# Editing a minibinder against a DUF4326 domain-containing protein

The target was a DUF4326 domain-containing protein, or possibly one domain of it.

Target sequence: MAVLNKHHHGGQIPQGAVNIMRGTLFGNPFVIGRDGDRTEVVEKYRQYLWKRIREDYTFMNAVYKLHGRDLCCCCAPAACHGHVLERAAAWLELRSRPAEENQSDAPAGR

Its binding site was mostly helical. One stretch, from Trp50 to Lys65, mixed aromatic and charged side chains; another ran from Trp91 to Arg97, and Arg110 contributed from a loop. The binder, 63 residues long, met this site with two helices.

Starting binder: MSADERGRRFHESFRKKVEEEAKKAGLSEEERKEVVERAMDEAAPYFIRFRKRLEEEEAKRNQ

In silico complex, binder last:
């Protein structure tokens, strides 16, 4: 699972990758400048994402199913919401395993 | 009914039960909000496993 930048792939979403840019289900509604600098905007997205996972069963399962999929944005390797999604999917996958299969502690921070 | 619809109904039913129990326990509105949030966070793995179970049951019916 990796966060890809479409500008590194001919301006297209690579086959098999999930589009996470604005206008998609996983898009970041916060805008750099308007809603803070890059770091502040990504932190706002993190809080928004986990609130939505908590409150929306369909969305929670959609985030879970991102695990193992490449995510495509337009800002990696710069800090972006794609890394937040990657961590969330990993956390949900790790927590949802049967106890006998769980080999490590859950990732730090949500 | 689809696995998603079943899951949404289960999820909402669970939330309502937690809200009802918190209210019966005499918790304030703010305390109830916190209890429900924590319960939903802790239950997320079970909601995911519930969906997986429903999907597995559908797969077995197709064998």
């Amino acid at each position: 699972m990796a966060v890809l930048n479409k500008h590194h792939h001919g301006g297209q979403i690579p086959q098999g990758a999930v589009n996470i840019m604005r206008g998609t289900l996983f898009g970041n509604p916060f805008v750099i400048g308007r809603d803070g600098d890059r770091t502040e905007v990504v932190e706002k997205y993190r809080q928004y994402l986990w609130k939505r996972i908590r409150e929306d069963y369909t969305f929670m399962n959609a985030v879970y199913k991102l695990h193992g999929r490449d995510l495509c944005c337009c800002c990696a390797p710069a800090a972006c919401h794609g890394h937040v999604l990657e961590r969330a999917a990993a956390w949900l996958e790790l927590r949802s395993r049967p106890a006998e299969e769980n080999q490590s502690d859950a990732p730090a921070g949500r | 009914m689809s696995a998603d619809e079943r899951g949404r109904r289960f999820h909402e039913s669970f939330r309502k039960k937690v809200e009802e129990e918190a209210k019966k326990a005499g918790l304030s509105e703010e305390e109830r909000k916190e209890v429900v949030e924590r319960a939903m966070d802790e239950a997320a793995p079970y909601f995911i496993r519930f969906r997986k179970r429903l999907e597995e049951e559908e797969a077995k019916r197709n064998q």

None of these binders was made or assayed, so all structures and binding outcomes are computed predictions.

## Round 1

Changing arginine 49 to glutamate and glutamate 55 to lysine, both in the binder's second helix, scored far below the starting design. No reliable pose emerged. Binder Arg49 had hydrogen-bonded to the target backbone at Arg95, Ser96 and Arg97, and binder Glu55 had formed a salt bridge with target Lys65. Either charge reversal could have spoiled a complementary pairing.

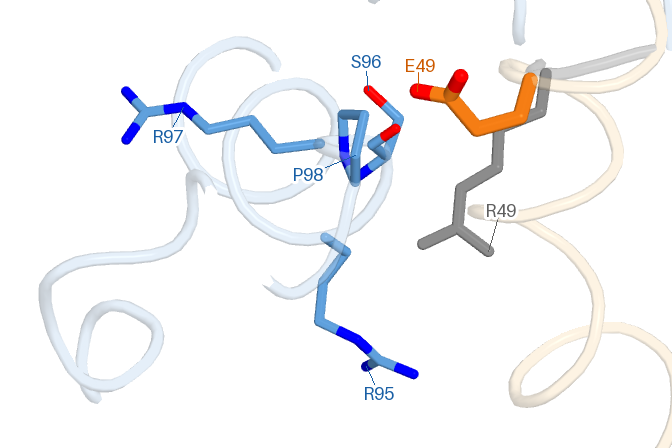
Arginine 49 to glutamate, overlaid on the earlier pose near target Arg95, Ser96 and Arg97, with the old side chain gray, the new one orange and target residues blue. Dashes in these pictures mark polar contacts in a single prediction; the text goes by what most predictions agree on, which may be fewer bonds.

## Round 2

Lysine 52 to arginine, in the second helix, gave a predicted gain and became the running best. The lysine had rested against target Tyr64, whereas the arginine hydrogen-bonded to it. The guanidinium group, which keeps the positive charge but offers more donors, probably suited the tyrosine better.

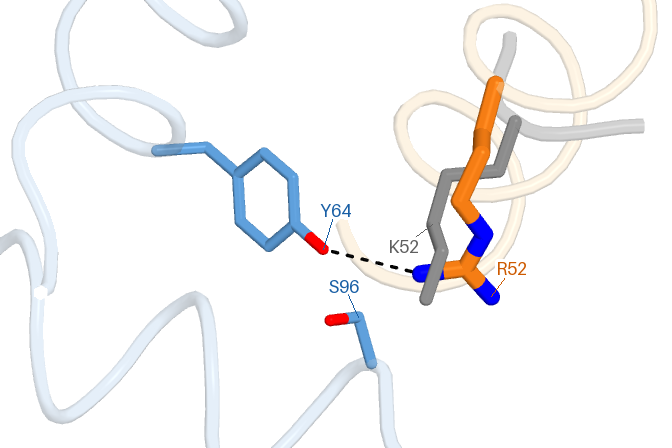
Lysine 52 to arginine, with target Tyr64 and Ser96.

## Round 3

Glycine 7 to alanine, histidine 11 to tyrosine and proline 45 to glycine together scored far below the running best. In the first helix, Ala7 made fuller contact with target Tyr57. Binder Tyr11 shifted the histidine's backbone hydrogen bond from target Arg54 to Ile53 and reached Met60. In the second helix, Gly45 gave up most of the proline's packing on target Arg95 and Ser96.

Binder Glu37 gained a salt bridge to target Arg54, but binder Asp4 left target Thr58 and binder Phe47 left target Tyr57. These losses may have outweighed the gains.

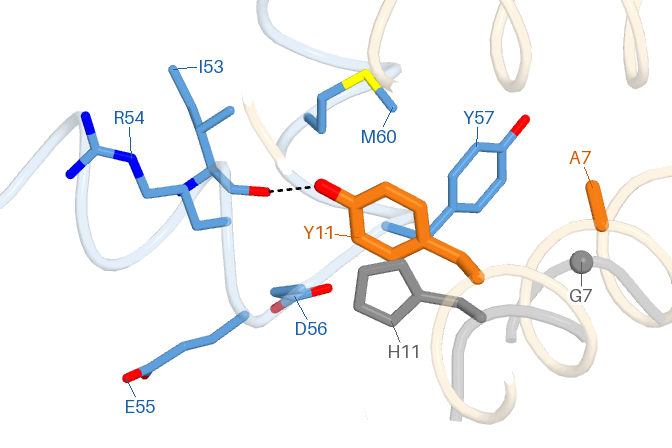
Histidine 11 to tyrosine and glycine 7 to alanine, with target Ile53 through Tyr57 and Met60.

## Round 4

Phenylalanine 47 to tryptophan produced a large predicted loss. Both rings lay against target Tyr57 and Met60 from the second helix. However, binder His11 lost its hydrogen bond to target Arg54, and binder Ile48 lost contact with target Met60, suggesting that the larger ring displaced its neighbors.

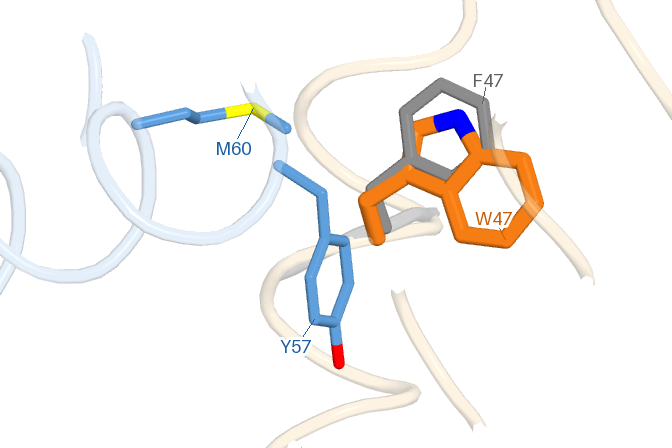
Phenylalanine 47 to tryptophan, with target Tyr57 and Met60.

## Round 5

With glycine 7 to methionine and glutamate 56 to alanine, the binder scored far below the running best. Binder Met7 packed against target Tyr57, which glycine had only grazed, and binder Arg51 gained a hydrogen bond to that tyrosine. Binder Asp4, Arg8 and Ile48 lost packing on target Thr58, Tyr57 and Met60, respectively. Binder position 56 had no stable contact in either form, but its share of the loss could not be separated.

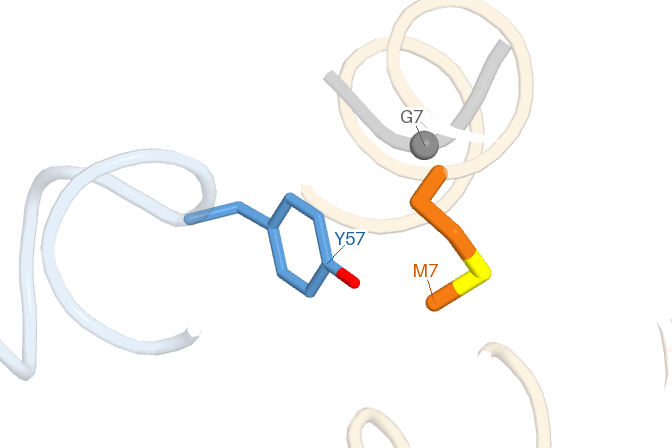
Glycine 7 to methionine, with target Tyr57.

## Round 6

Glycine 7 to methionine, histidine 11 to tyrosine and proline 45 to glycine scored above the running best, and all three were carried forward. Binder Met7 lay against target Tyr57. Binder Tyr11 hydrogen-bonded to the backbone of target Ile53 and spread across Arg54, Asp56, Tyr57 and Met60, while binder Gly45 made little contact. Binder Glu37 gained a salt bridge to target Arg54, although binder Phe47 withdrew from target Tyr57 and Met60.

This variant differed from round 3 only in having methionine rather than alanine at position 7. The longer side chain may have covered target Tyr57 better, but round 5 indicated that its benefit depended on the accompanying edits.

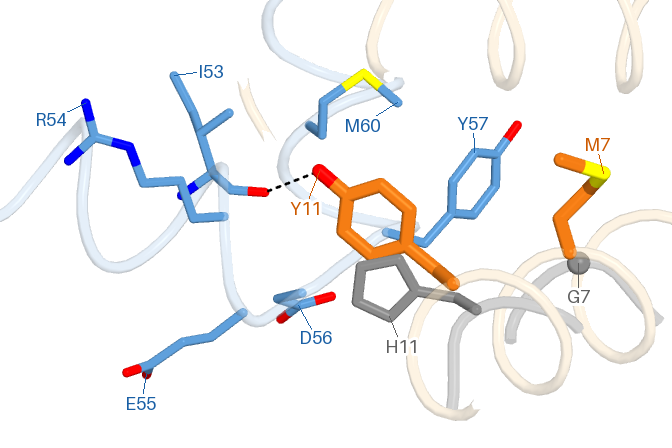
Histidine 11 to tyrosine and glycine 7 to methionine, with target Ile53 through Tyr57 and Met60.

## Round 7

A large predicted loss followed glycine 45 to alanine. The added methyl group touched target Arg95, and binder Glu42 traded a backbone hydrogen bond to that residue for a salt bridge. Binder Arg49 lost its bonds to the backbone of target Ser96 and Arg97. Proline had been accommodated in the starting design, so the inferred crowding may have been specific to the newer interface.

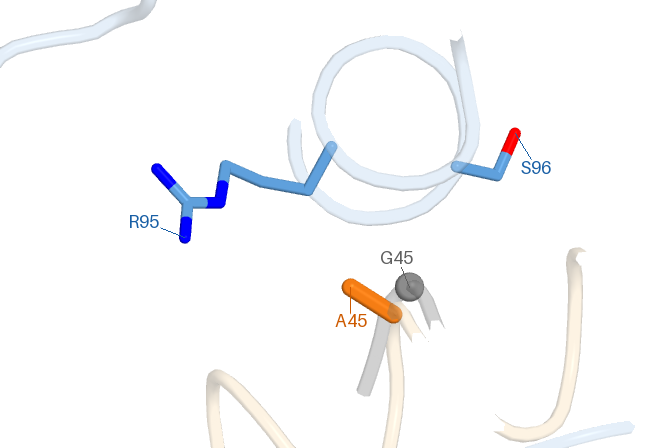
Glycine 45 to alanine, with target Arg95 and Ser96.

## Round 8

Aspartate 41 to glutamine with glycine 45 to glutamate scored far below the running best. The complex could not be modelled with confidence. Binder Asp41 had formed salt bridges from the second helix to target Arg54 and Arg110, which neutral glutamine cannot replace. Binder Glu45 also added bulk where alanine had fared poorly, so either edit could have been responsible.

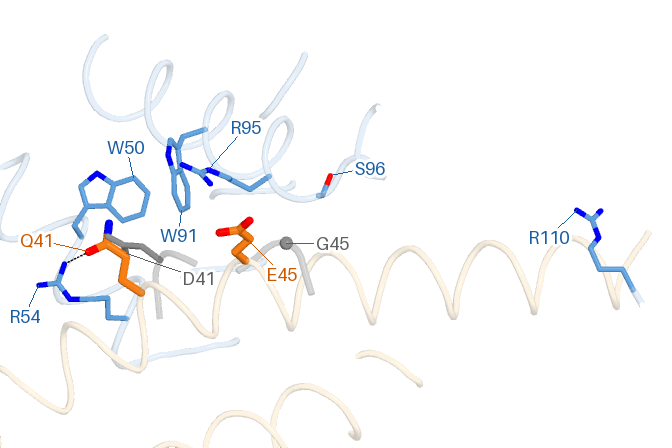
Aspartate 41 to glutamine and glycine 45 to glutamate, with target Arg54, Trp91, Arg95, Ser96 and Arg110.

## Round 9

Methionine 1 to glutamine and arginine 51 to glycine brought a predicted gain, and this variant became the running best. Binder position 1, in a loop, had no lasting target contact before or after. In the second helix, Arg51 had packed against and hydrogen-bonded to target Tyr57, but sat near the like charge of target Lys65. Removing it may have relieved repulsion, though that edit was not tested alone. Binder Asp4 and Arg8 also gained contacts with target Thr58.

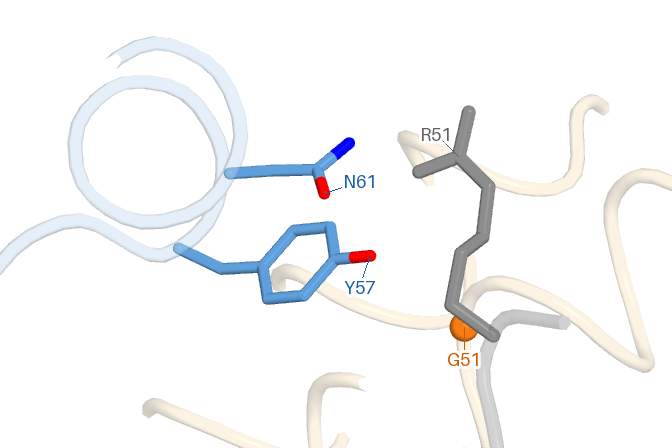
Arginine 51 to glycine, with target Tyr57 and Asn61.

## Round 10

Arginine 8 to glutamine, glutamate 42 to tyrosine and glycine 45 to asparagine scored below the running best. Binder Gln8 preserved the contacts with target Tyr57 and Thr58, and binder Tyr42 kept the backbone hydrogen bond to target Arg95. Binder Asn45 pressed against that arginine, while binder Arg49 shifted a backbone bond from target Arg95 to Arg97 and stopped packing on Ser96. The disturbance resembled round 7, tentatively implicating position 45.

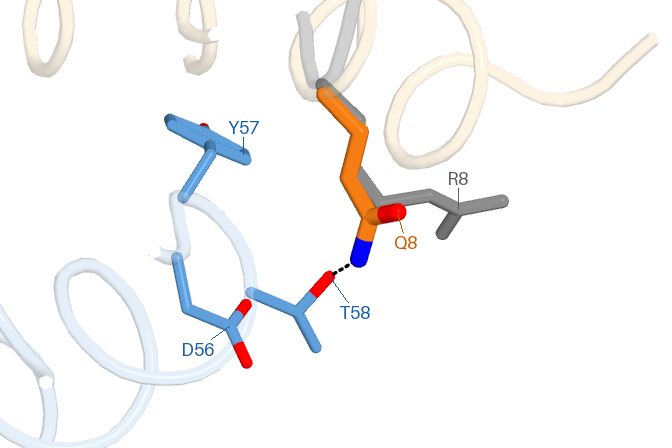
Arginine 8 to glutamine, with target Asp56, Tyr57 and Thr58.

## Round 11

Tyrosine 11 to leucine and methionine 40 to glutamate caused a large predicted loss. The pose was uncertain. Leucine lacked the broad ring and hydroxyl of binder Tyr11, which had bonded to target Ile53. Glutamate put a charge where binder Met40 had packed along target Arg54. Either substitution could have undermined this patch.

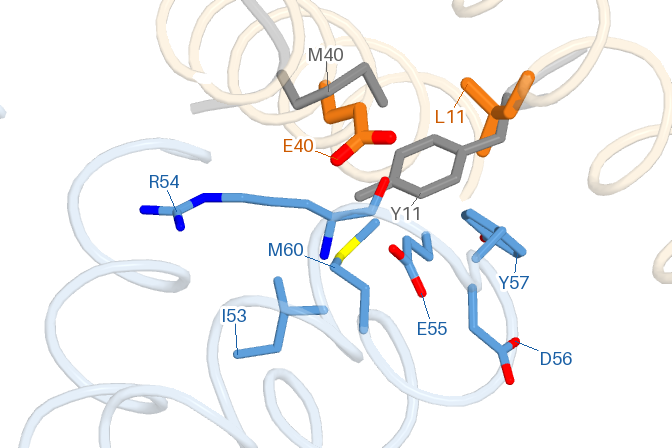
Tyrosine 11 to leucine and methionine 40 to glutamate, overlaid on the earlier pose near target Ile53 through Tyr57 and Met60.

## Round 12

The combination of methionine 7 to leucine, tyrosine 11 to phenylalanine and glycine 51 to valine scored far below the running best. No dependable binding geometry was found. All three binder positions had bordered target Tyr57. Phenylalanine removed the hydroxyl available to bond with target Ile53, and the branched leucine and valine may have fitted poorly; their effects were not separable.

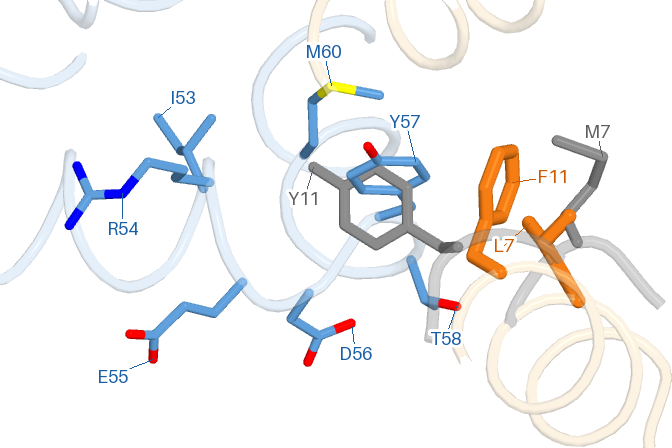
Tyrosine 11 to phenylalanine and methionine 7 to leucine, with target Ile53 through Thr58 and Met60.

## Round 13

Methionine 40 to phenylalanine scored about level with the running best and was not kept. Both side chains packed against target Arg54, suggesting that either nonpolar shape would serve. Binder Ala44 gained contact with target Trp91, while binder Arg8 lost contact with target Tyr57.

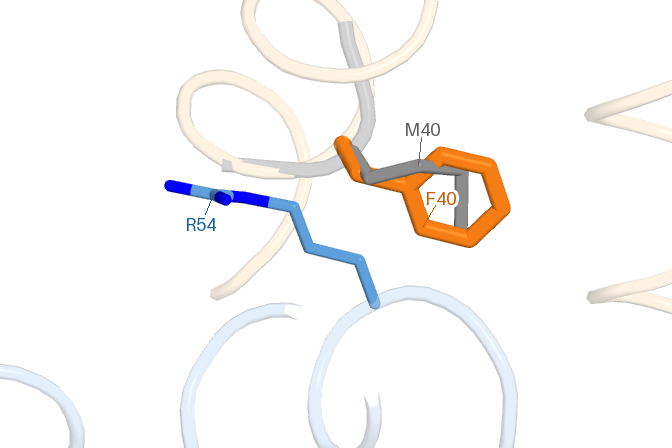
Methionine 40 to phenylalanine, with target Arg54.

## Round 14

Arginine 15 to histidine with arginine 49 to asparagine left predicted binding essentially unchanged, and the running best stood. Position 15, in the first helix, only brushed target Arg54 and Glu55 in either form. Binder Asn49 kept the backbone hydrogen bond to target Ser96 but not the one to Arg95. A neutral donor therefore appeared adequate here.

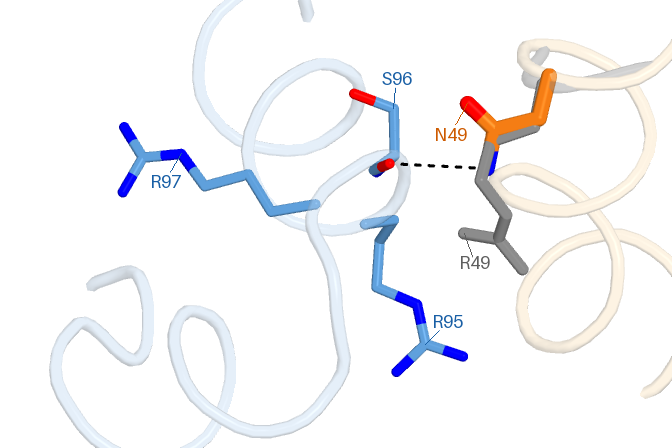
Arginine 49 to asparagine, with target Arg95, Ser96 and Arg97.

## Round 15

Alanine 44 to tyrosine, glycine 45 to glutamine and arginine 52 to isoleucine scored far below the running best. No credible pose resulted. The small binder residues at 44 and 45 had sat lightly against target Trp91, Leu92, Arg95 and Ser96, so enlarging them may have obstructed the approach. Isoleucine also could not reproduce binder Arg52's hydrogen bond to target Tyr64.

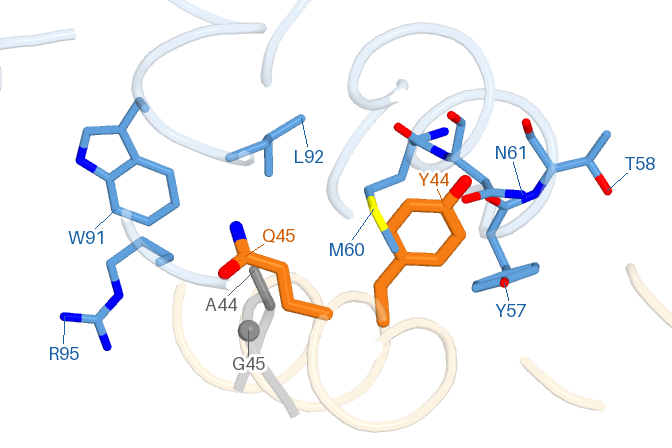
Alanine 44 to tyrosine and glycine 45 to glutamine, overlaid on the earlier pose near target Tyr57, Met60, Trp91, Leu92 and Arg95.

## Round 16

Aspartate 4 to tyrosine and glycine 45 to lysine led to a large predicted loss. Binder Tyr4 packed on target Tyr57 in place of the aspartate's hydrogen bond to Thr58, and binder Arg8 lost its bond to that threonine too. Binder Lys45 placed a positive charge near target Arg95, and binder Glu42 lost its backbone bond there. Both lost anchoring and repulsion plausibly contributed.

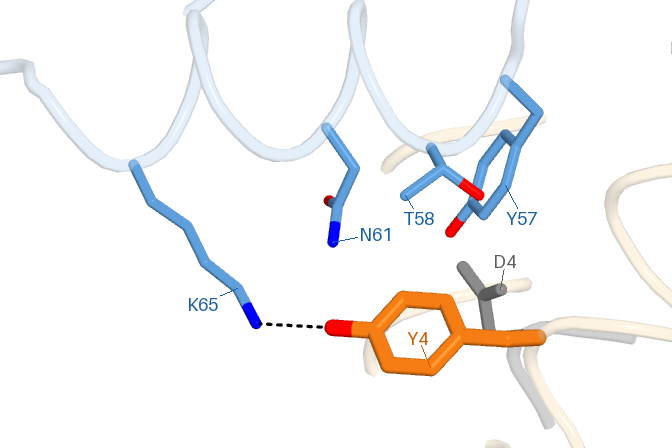
Aspartate 4 to tyrosine, with target Tyr57, Thr58, Asn61 and Lys65.

## The final design

The best design overall came from round 9. It scored far above the start and had a confidently modelled interface, carrying the new residues Gln1, Met7, Tyr11, Gly45, Gly51 and Arg52.

Final binder: QSADERMRRFYESFRKKVEEEAKKAGLSEEERKEVVERAMDEAAGYFIRFGRRLEEEEAKRNQ

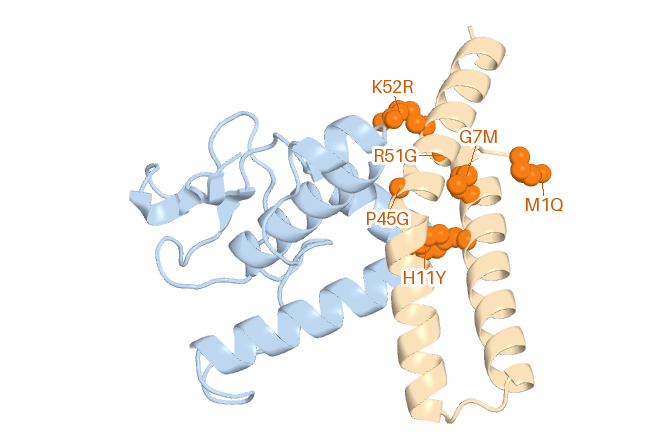
The final complex, with the target pale blue, the binder pale orange and side chains that differ from the start as orange spheres.

## What the target wants from a binder

In the first helix, the predictions favored Met7 against target Tyr57, together with Tyr11 spanning the nearby surface and bonding to the backbone of target Ile53. Hydrogen-bonding side chains at binder positions 4 and 8 engaged target Thr58.

In the second helix, the favored design paired acidic residues at 37 and 41 with target Arg54, the latter also reaching Arg110, and one at 55 with target Lys65. Methionine or phenylalanine served at binder position 40. Binder Ile48, never varied, provided nonpolar packing on target Met60, Tyr64, Leu92 and Ser96. The predictions favored a donor such as arginine or asparagine at 49 for the target backbone around Ser96, and arginine at 52 for target Tyr64.

The clearest things to avoid were tryptophan at binder position 47 and, once Met7 and Tyr11 were in place, replacing Gly45. On weaker evidence from combined edits, the predictions also disfavored bulk at 44, losing the hydroxyl at 11 or the charge at 41, making 49 acidic, and placing positive charge near target Lys65 or Arg95.